# Side-chain variants of a minibinder against Gfh1

The target is Gfh1, a bacterial transcription inhibitor that acts on RNA polymerase. The site considered here combines strands, loops and a short stretch of helix, and faces a helical minibinder of 82 residues.

Target sequence: MAREVKLTKAGYERLMQQLERERERLQEATKILQELMESSDDYDDSGLEAAKQEKARIEARIDSLEDILSRAVILEEGSGEVIGLGSVVELEDPLSGERLSVQVVSPAEANVLDTPMKISDASPMGKALLGHRVGDVLSLDTPKGKREFRVVAIHG

Starting binder sequence: SRREEVYDAFIQGAAEMAKILSPELSDGQIRDKALFFAIDMFNDPKYASLIEYLIEKAYEKLGDAFDEAKYRKVLNEFLALQ

Structure prediction before any mutation:
């Protein structure tokens, strides 16, 4: 069953803008890959393989954004059901069950030392939080593997 | 790996700095703040050059006798710039 993704209008627009940016990056990555493949003296497999991997990463991000946006339901302004700018989010570490709170803010307001910590909506963690709702599980890469957090509560 | 070692050391250094700057926070709050900060740093392209520099310094540490104080000093200087 497909899950609907509830977004504010601003959240939807932000994800659409990110999707357009990734589509532009895909065009650039495709052009670079084509130029590398057309070079008759290119025998450096590491450079070609790196270009293929970069294109694949961009395609995966586009697929994820398109999936989210295709399932999006736009909420009335002021709803706390979907994470947006200003949201205070309670997360749970699925391994330990410990909970923590963050607030998604503008870059000018970001301060990890605040309680709850204020993270920028432009940062990787902030971007990962935007558009999610209670029950969603976020996944971020770390050098030790993927790190997951479950959204437990959203306060507007 | 060297990247994992740098990541673990970064979390530890960030926790130490957070405790100095905000001693009223619980150990759990300190750990959570350090973890989130590290995750963002390692995923943000604007810090990629700094992360590679820190990996090189960890790599040099393995080529020289381990010097915890020197490594901690480099990490603390970075954290103070945040």
């Amino acid at each position: 069953m497909a899950r609907e993704v509830k977004l504010t209008k601003a959240g939807y627009e932000r994800l659409m803008q990110q999707l357009e940016r990734e589509r532009e990056r895909l065009q650039e990555a495709t052009k670079i890959l084509q130029e590398l493949m057309e070079s008759s003296d290119d025998y450096d497999d590491s450079g070609l393989e790196a270009a293929k991997q970069e294109k694949a990463r961009i395609e995966a991000r586009i697929d994820s954004l398109e999936d989210i946006l295709s399932r999006a339901v736009i909420l009335e302004e002021g709803s706390g059901e979907v994470i947006g700018l200003g949201s205070v989010v309670e997360l749970e570490d699925p391994l330990s069950g410990e909970r923590l709170s963050v607030q998604v803010v503008s870059p000018a307001e970001a301060n990890v030392l605040d309680t709850p910590m204020k993270i920028s909506d432009a940062s990787p963690m902030g971007k990962a939080l935007l558009g999610h709702r209670v029950g969603d599980v976020l996944s971020l890469d770390t050098p030790k593997g993927k790190r997951e957090f479950r959204v437990v509560a959203i306060h507007g | 790996s060297r990247r994992e070692e740098v990541y673990d050391a970064f979390i530890q250094g960030a926790a130490e700095m957070a405790k100095i700057l905000s001693p009223e926070l619980s150990d759990g709050q300190i750990r959570d703040k350090a973890l989130f900060f590290a995750i963002d740093m390692f995923n943000d392209p604007k810090y990629a050059s700094l992360i590679e520099y820190l990996i090189e310094k960890a790599y040099e540490k393995l080529g020289d006798a381990f010097d915890e104080a020197k490594y901690r000093k480099v990490l603390n200087e970075f954290l103070a710039l945040q």

Binder helix 2 lies across a nonpolar patch that includes target L100, M117, M125 and F149, while helix 1 reaches the target loops bearing L113 and P143. All evaluation is in silico, so structures and outcomes alike are computed rather than measured. Each variant makes one change to the template, the best binder up to that point.

## 1. S22->Q

According to the structural model, S22->Q leaves binding about the same. Binder S22, in a loop, only grazes target L113, whereas glutamine packs against it and hydrogen-bonds to its backbone. Binder R31 also gains a salt bridge with target E98, but binder K33 stops packing on target V112 and L113. Gains and losses may cancel, and the template is unchanged.

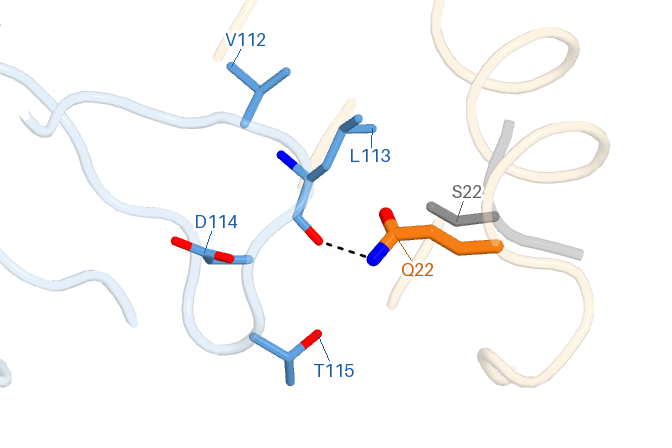
Binder S22->Q, with the old side chain gray, the new one orange, and target V112, L113, D114 and T115 blue. Only one of the repeated predictions is pictured each time, with dashes for its possible hydrogen bonds; a bond that most other predictions lack is treated as absent in the text.

## 2. E4->Y

Carrying E4->Y, the binder forms a predicted interaction weaker than the template's. E4, in helix 1, rests against target P143 and K144, and the variant cannot be placed reliably. An acid may suit the neighborhood of that lysine better than a bulky neutral ring. E4 stays.

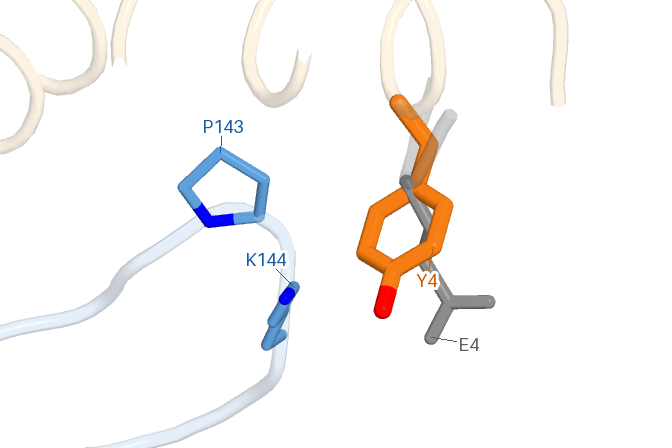
Binder E4->Y beside target P143 and K144.

## 3. F42->D

With F42->D installed, the design is expected to be an inferior binder. F42, in helix 2, packs against target P143, and the variant's pose is uncertain. Aromatic rings stack well on proline, an interaction that a small charged group probably cannot replace. The change is dropped.

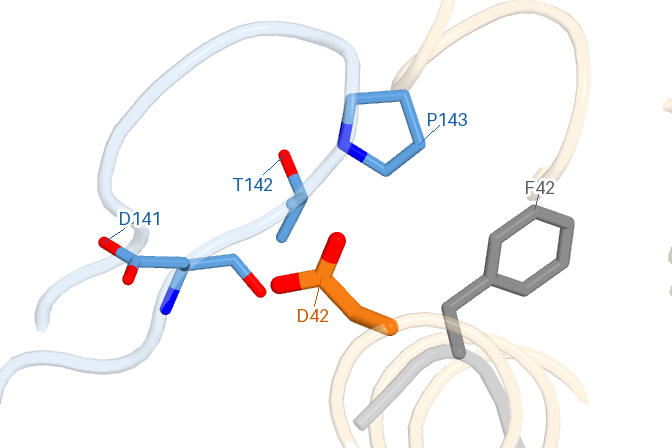
Binder F42->D laid onto the template's pose, with target D141, T142 and P143.

## 4. F36->G

With F36->G in place, the modelled binder appears to underperform the template. F36 reaches from helix 2 to target L91, L100, V102, M117, M125 and F149. No dependable pose emerges for the variant, but glycine presumably leaves this nonpolar patch uncovered and may loosen the helix. The template stands.

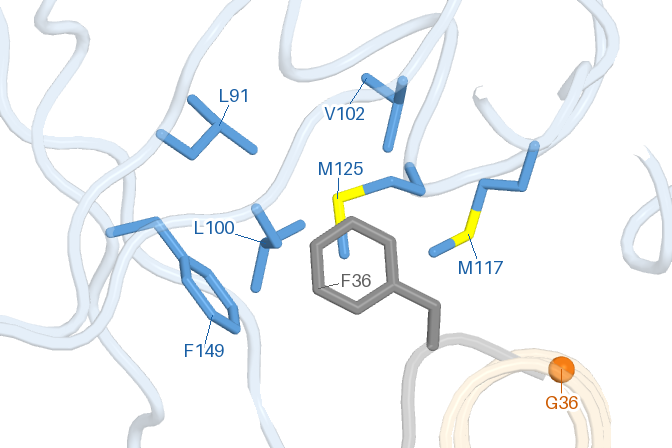
Binder F36->G laid onto the template's pose, with target L91, L100, V102, M117, M125 and F149.

## 5. F42->V

Carrying F42->V, the binder is predicted to bind worse than the template. The ring that meets target P143 is removed, and the model settles on no clear arrangement. Valine is nonpolar, so hydrophobicity alone seems insufficient here. F42 is retained.

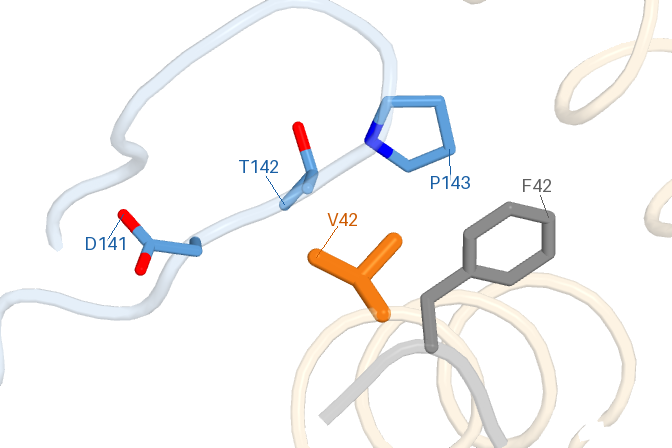
Binder F42->V near target D141, T142 and P143.

## 6. F42->A

For F42->A, the model reports impaired binding. The variant's contacts are unresolved, but a methyl group is unlikely to cover target P143 as phenylalanine does. Because alanine favors helices, lost packing is a likelier cause than a destabilized helix. The template is unchanged.

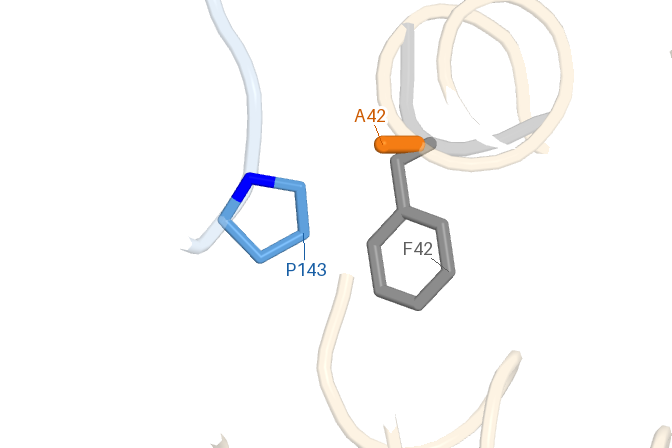
Binder F42->A beside target P143.

## 7. L35->F

According to the structural model, L35->F decreases binding. L35, in helix 2, makes only glancing contact with target R147 and F149. The larger, more rigid ring may fit poorly there, although without a trustworthy pose the contacts cannot explain the result. The change is not kept.

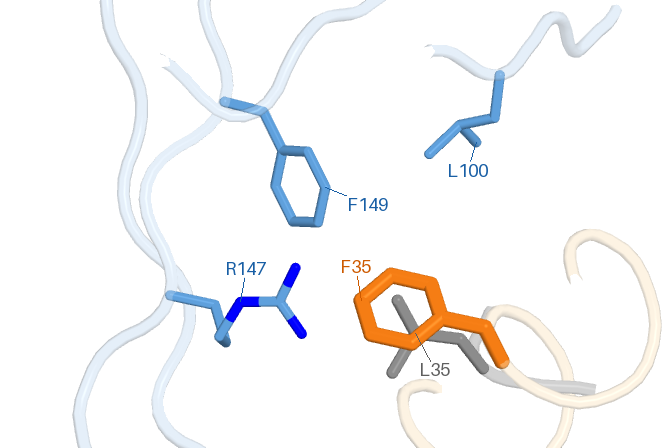
Binder L35->F with target L100, R147 and F149.

## 8. D40->K

Carrying D40->K, the binder forms a weaker computed interaction than the template does. D40, in helix 2, hydrogen-bonds to target S123 and the backbone of M125, and packs against P124 and M125. The variant is not docked with confidence. Lysine is longer and its charged amine cannot accept hydrogen bonds, which plausibly accounts for the loss. D40 stays.

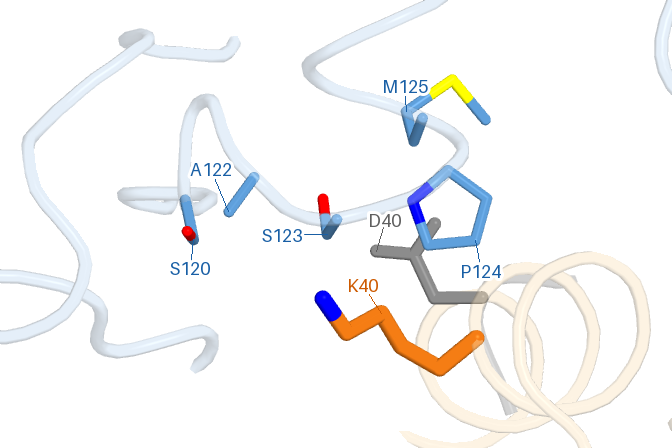
Binder D40->K laid onto the template's pose, with target S120, A122, S123, P124 and M125.

## 9. F36->I

With F36->I installed, the design is expected to be a superior binder. Isoleucine keeps the packing on target M117 and M125 but gives up L91, L100, V102 and F149, and binder I39 loses contact with target M125. These losses do not explain the gain. Together with the glycine variant, the result suggests that the patch needs a nonpolar side chain but accommodates a compact one more easily than a ring. This variant becomes the template.

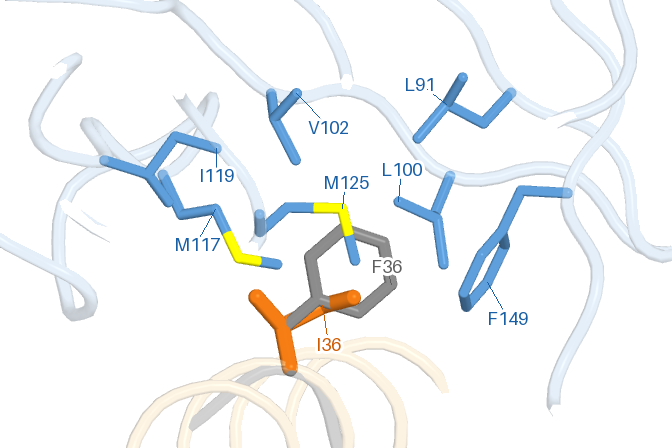
Binder F36->I among target L91, L100, V102, M117, I119, M125 and F149.

## 10. F42->M

With F42->M in place, the modelled binder appears to fall far short of the template, and its position on the target is uncertain. Methionine approaches phenylalanine in size but is flexible and offers target P143 no flat face. Like the earlier changes here, this points to a preference for the ring itself. F42 is retained.

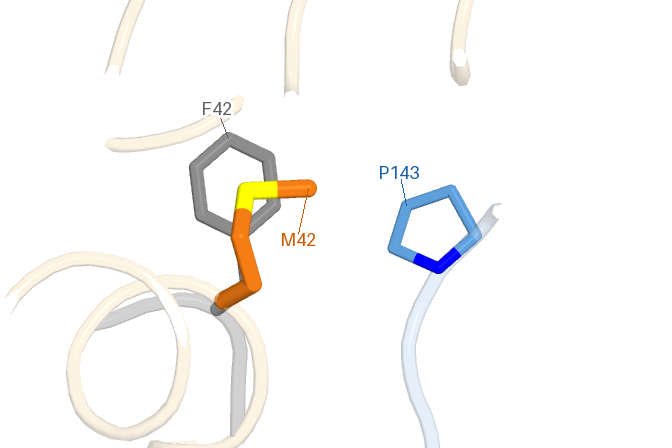
Binder F42->M beside target P143.

## 11. S22->M

Carrying S22->M, the binder is predicted to bind worse than the template. Methionine packs against target L113, which serine hardly reaches. However, binder L21 loses its packing on that leucine, and binder K33 its packing on target V112 and L113. The longer side chain may displace more useful neighbors, and the change is dropped.

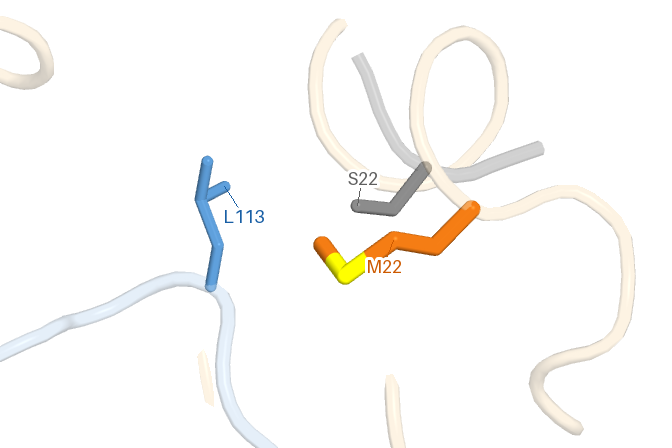
Binder S22->M beside target L113.

## 12. I39->Y

For I39->Y, the model reports impaired binding. In the template, I39 of helix 2 lies against target L140, R147 and F149. Tyrosine keeps target L140 but trades the others for P124 and M125, while binder D40 stops packing on target M125. The ring may intrude on the space that the aspartate uses. I39 stays.

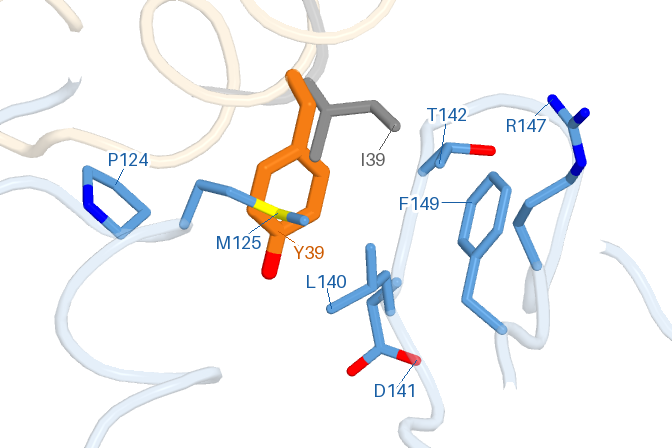
Binder I39->Y with target residues including P124, M125, L140, R147 and F149.

## 13. D40->K

According to the structural model, D40->K on the I36 template greatly decreases binding. D40 still hydrogen-bonds to target S123 and the M125 backbone in this template, and the lysine variant again lacks a reliable pose. The change at binder position 36 does not seem to relieve the need for those bonds. D40 is retained.

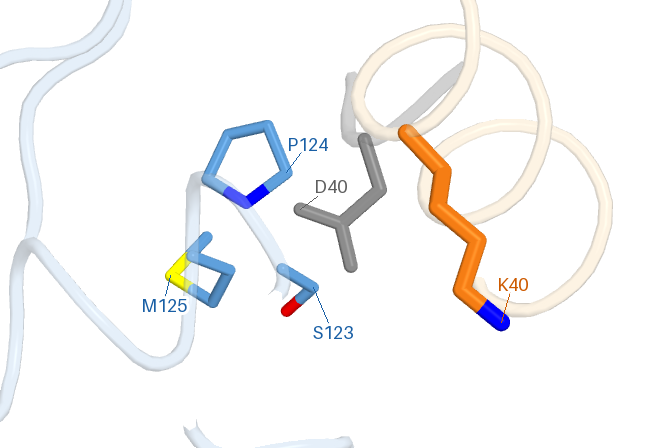
Binder D40->K laid onto the template's pose, with target S123, P124 and M125.

## 14. D40->I

Carrying D40->I, the binder forms a predicted interaction far weaker than the template's, with no well-defined complex. Isoleucine could in principle pack against target P124 and M125, but its side chain cannot form the aspartate's hydrogen bonds. The loss of an acceptor would explain both this result and those with lysine. The template stands.

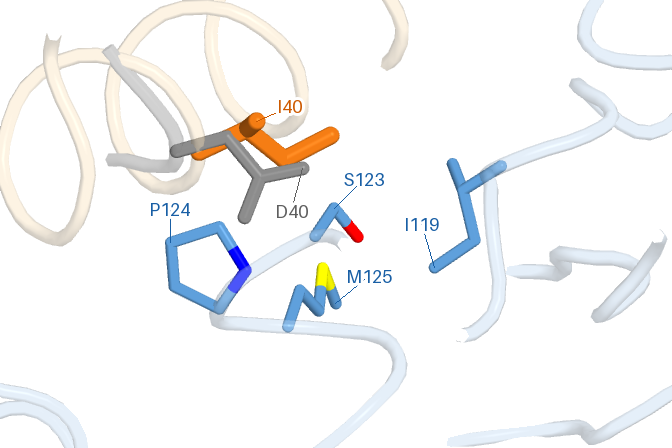
Binder D40->I with target I119, S123, P124 and M125.

## 15. L35->E

With L35->E installed, the design is expected to be a superior binder. Where leucine only brushes target R147 and F149, glutamate packs along R147 and forms a salt bridge with it. Given the phenylalanine result, complementary charge appears more useful here than nonpolar bulk. The template now carries E35 and I36.

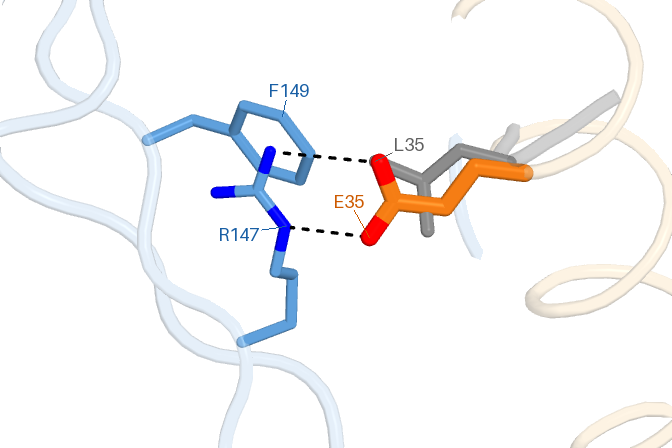
Binder L35->E beside target R147 and F149.

## 16. A18->V

With A18->V in place, the modelled binder appears to outbind the template. A18, in helix 1, scarcely meets target L113, whereas valine packs against it. Binder F37 gains contact with target V112, and binder F42 with target D141 and T142. Meanwhile, binder R3 and E4 stop packing on target P143, as does binder D8 on target K144. Valine may fill a small gap and subtly reseat the binder. V18 joins the template.

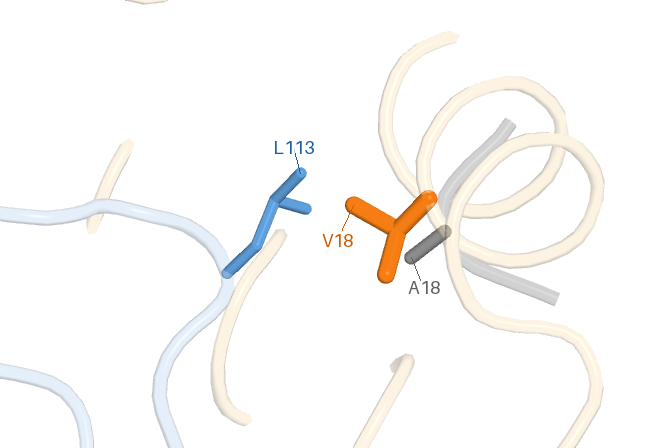
Binder A18->V beside target L113.

## 17. D32->M

Carrying D32->M, the binder is predicted to bind worse than the template. D32, in helix 2, touches target L100, and methionine extends this to L91, D93, E98, R99 and F149. Binder R3, E4 and D8 regain their earlier packing, but binder E35, I36 and F42 lose packing on target R147, L100 and D141, respectively. The larger side chain may make its contacts at the expense of the rest of helix 2. D32 stays.

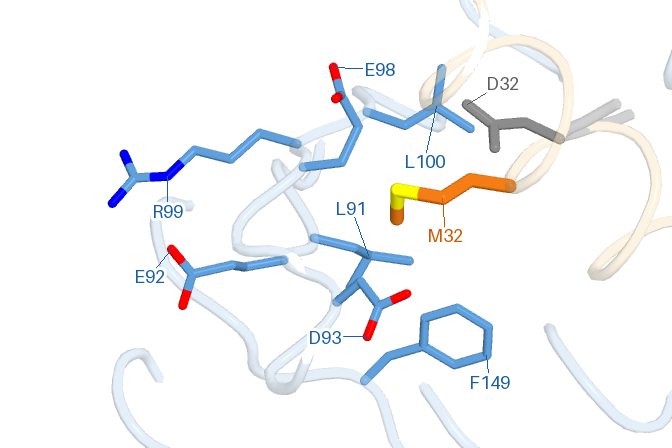
Binder D32->M with target L91, E92, D93, E98, R99, L100 and F149.

## 18. S22->Q

For S22->Q on the current template, the model reports severely impaired binding. Glutamine again replaces a marginal contact with packing on target L113 and a hydrogen bond to its backbone. Binder R3, E4 and D8 recover packing on target P143 or K144, but binder F42 loses target D141 and T142, and binder Y47 loses its hydrogen bond to the backbone of target A122.

The same change is about neutral in the starting design, so its effect depends on context. Crowding with binder V18 around target L113 is one possibility, although the templates also differ at positions 35 and 36. S22 is retained.

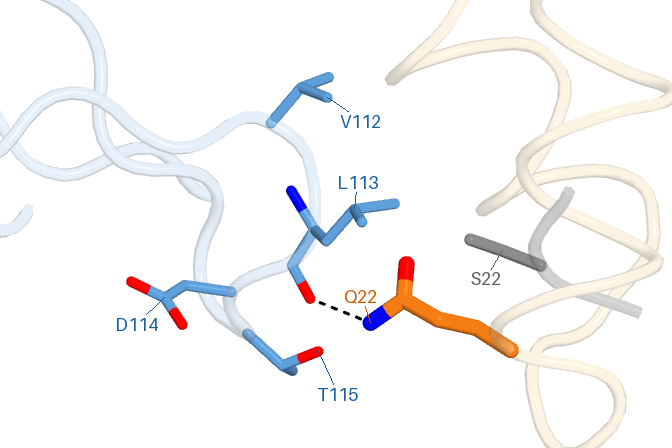
Binder S22->Q with target V112, L113, D114 and T115.

## The best design and the preferences of the site

The best design carries A18->V + L35->E + F36->I. It is predicted to bind far better than the starting design, and its interface is modelled with confidence.

Final binder sequence: SRREEVYDAFIQGAAEMVKILSPELSDGQIRDKAEIFAIDMFNDPKYASLIEYLIEKAYEKLGDAFDEAKYRKVLNEFLALQ

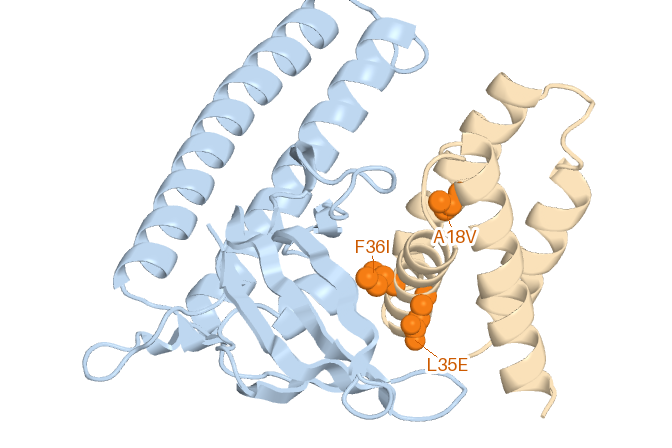
The whole final complex, with the target pale blue, the binder pale orange, and side chains that differ from the start as orange spheres.

The predictions favor an interface carried by binder helix 2. Medium-sized nonpolar side chains suit its center, with I36 on target L100 and M117, and I39 on target L140, R147 and F149. Around them, the model prefers an acid at position 35 to pair with target R147, an aspartate at 40 to hydrogen-bond to the backbone of target M125, and an aromatic ring at 42 against target P143. In helix 1, it favors a modest nonpolar side chain at 18 against target L113, and glutamate over tyrosine at 4, near target K144. Binder Y7, D8, K33, N43 and Y47 are among the other contacting residues, but no variant tests them.

The predictions disfavor glycine at binder position 36, rings at 35 and 39, and every replacement tried at 40 and 42. They also argue against long side chains at 22 and 32, where new local contacts come with losses elsewhere in the interface.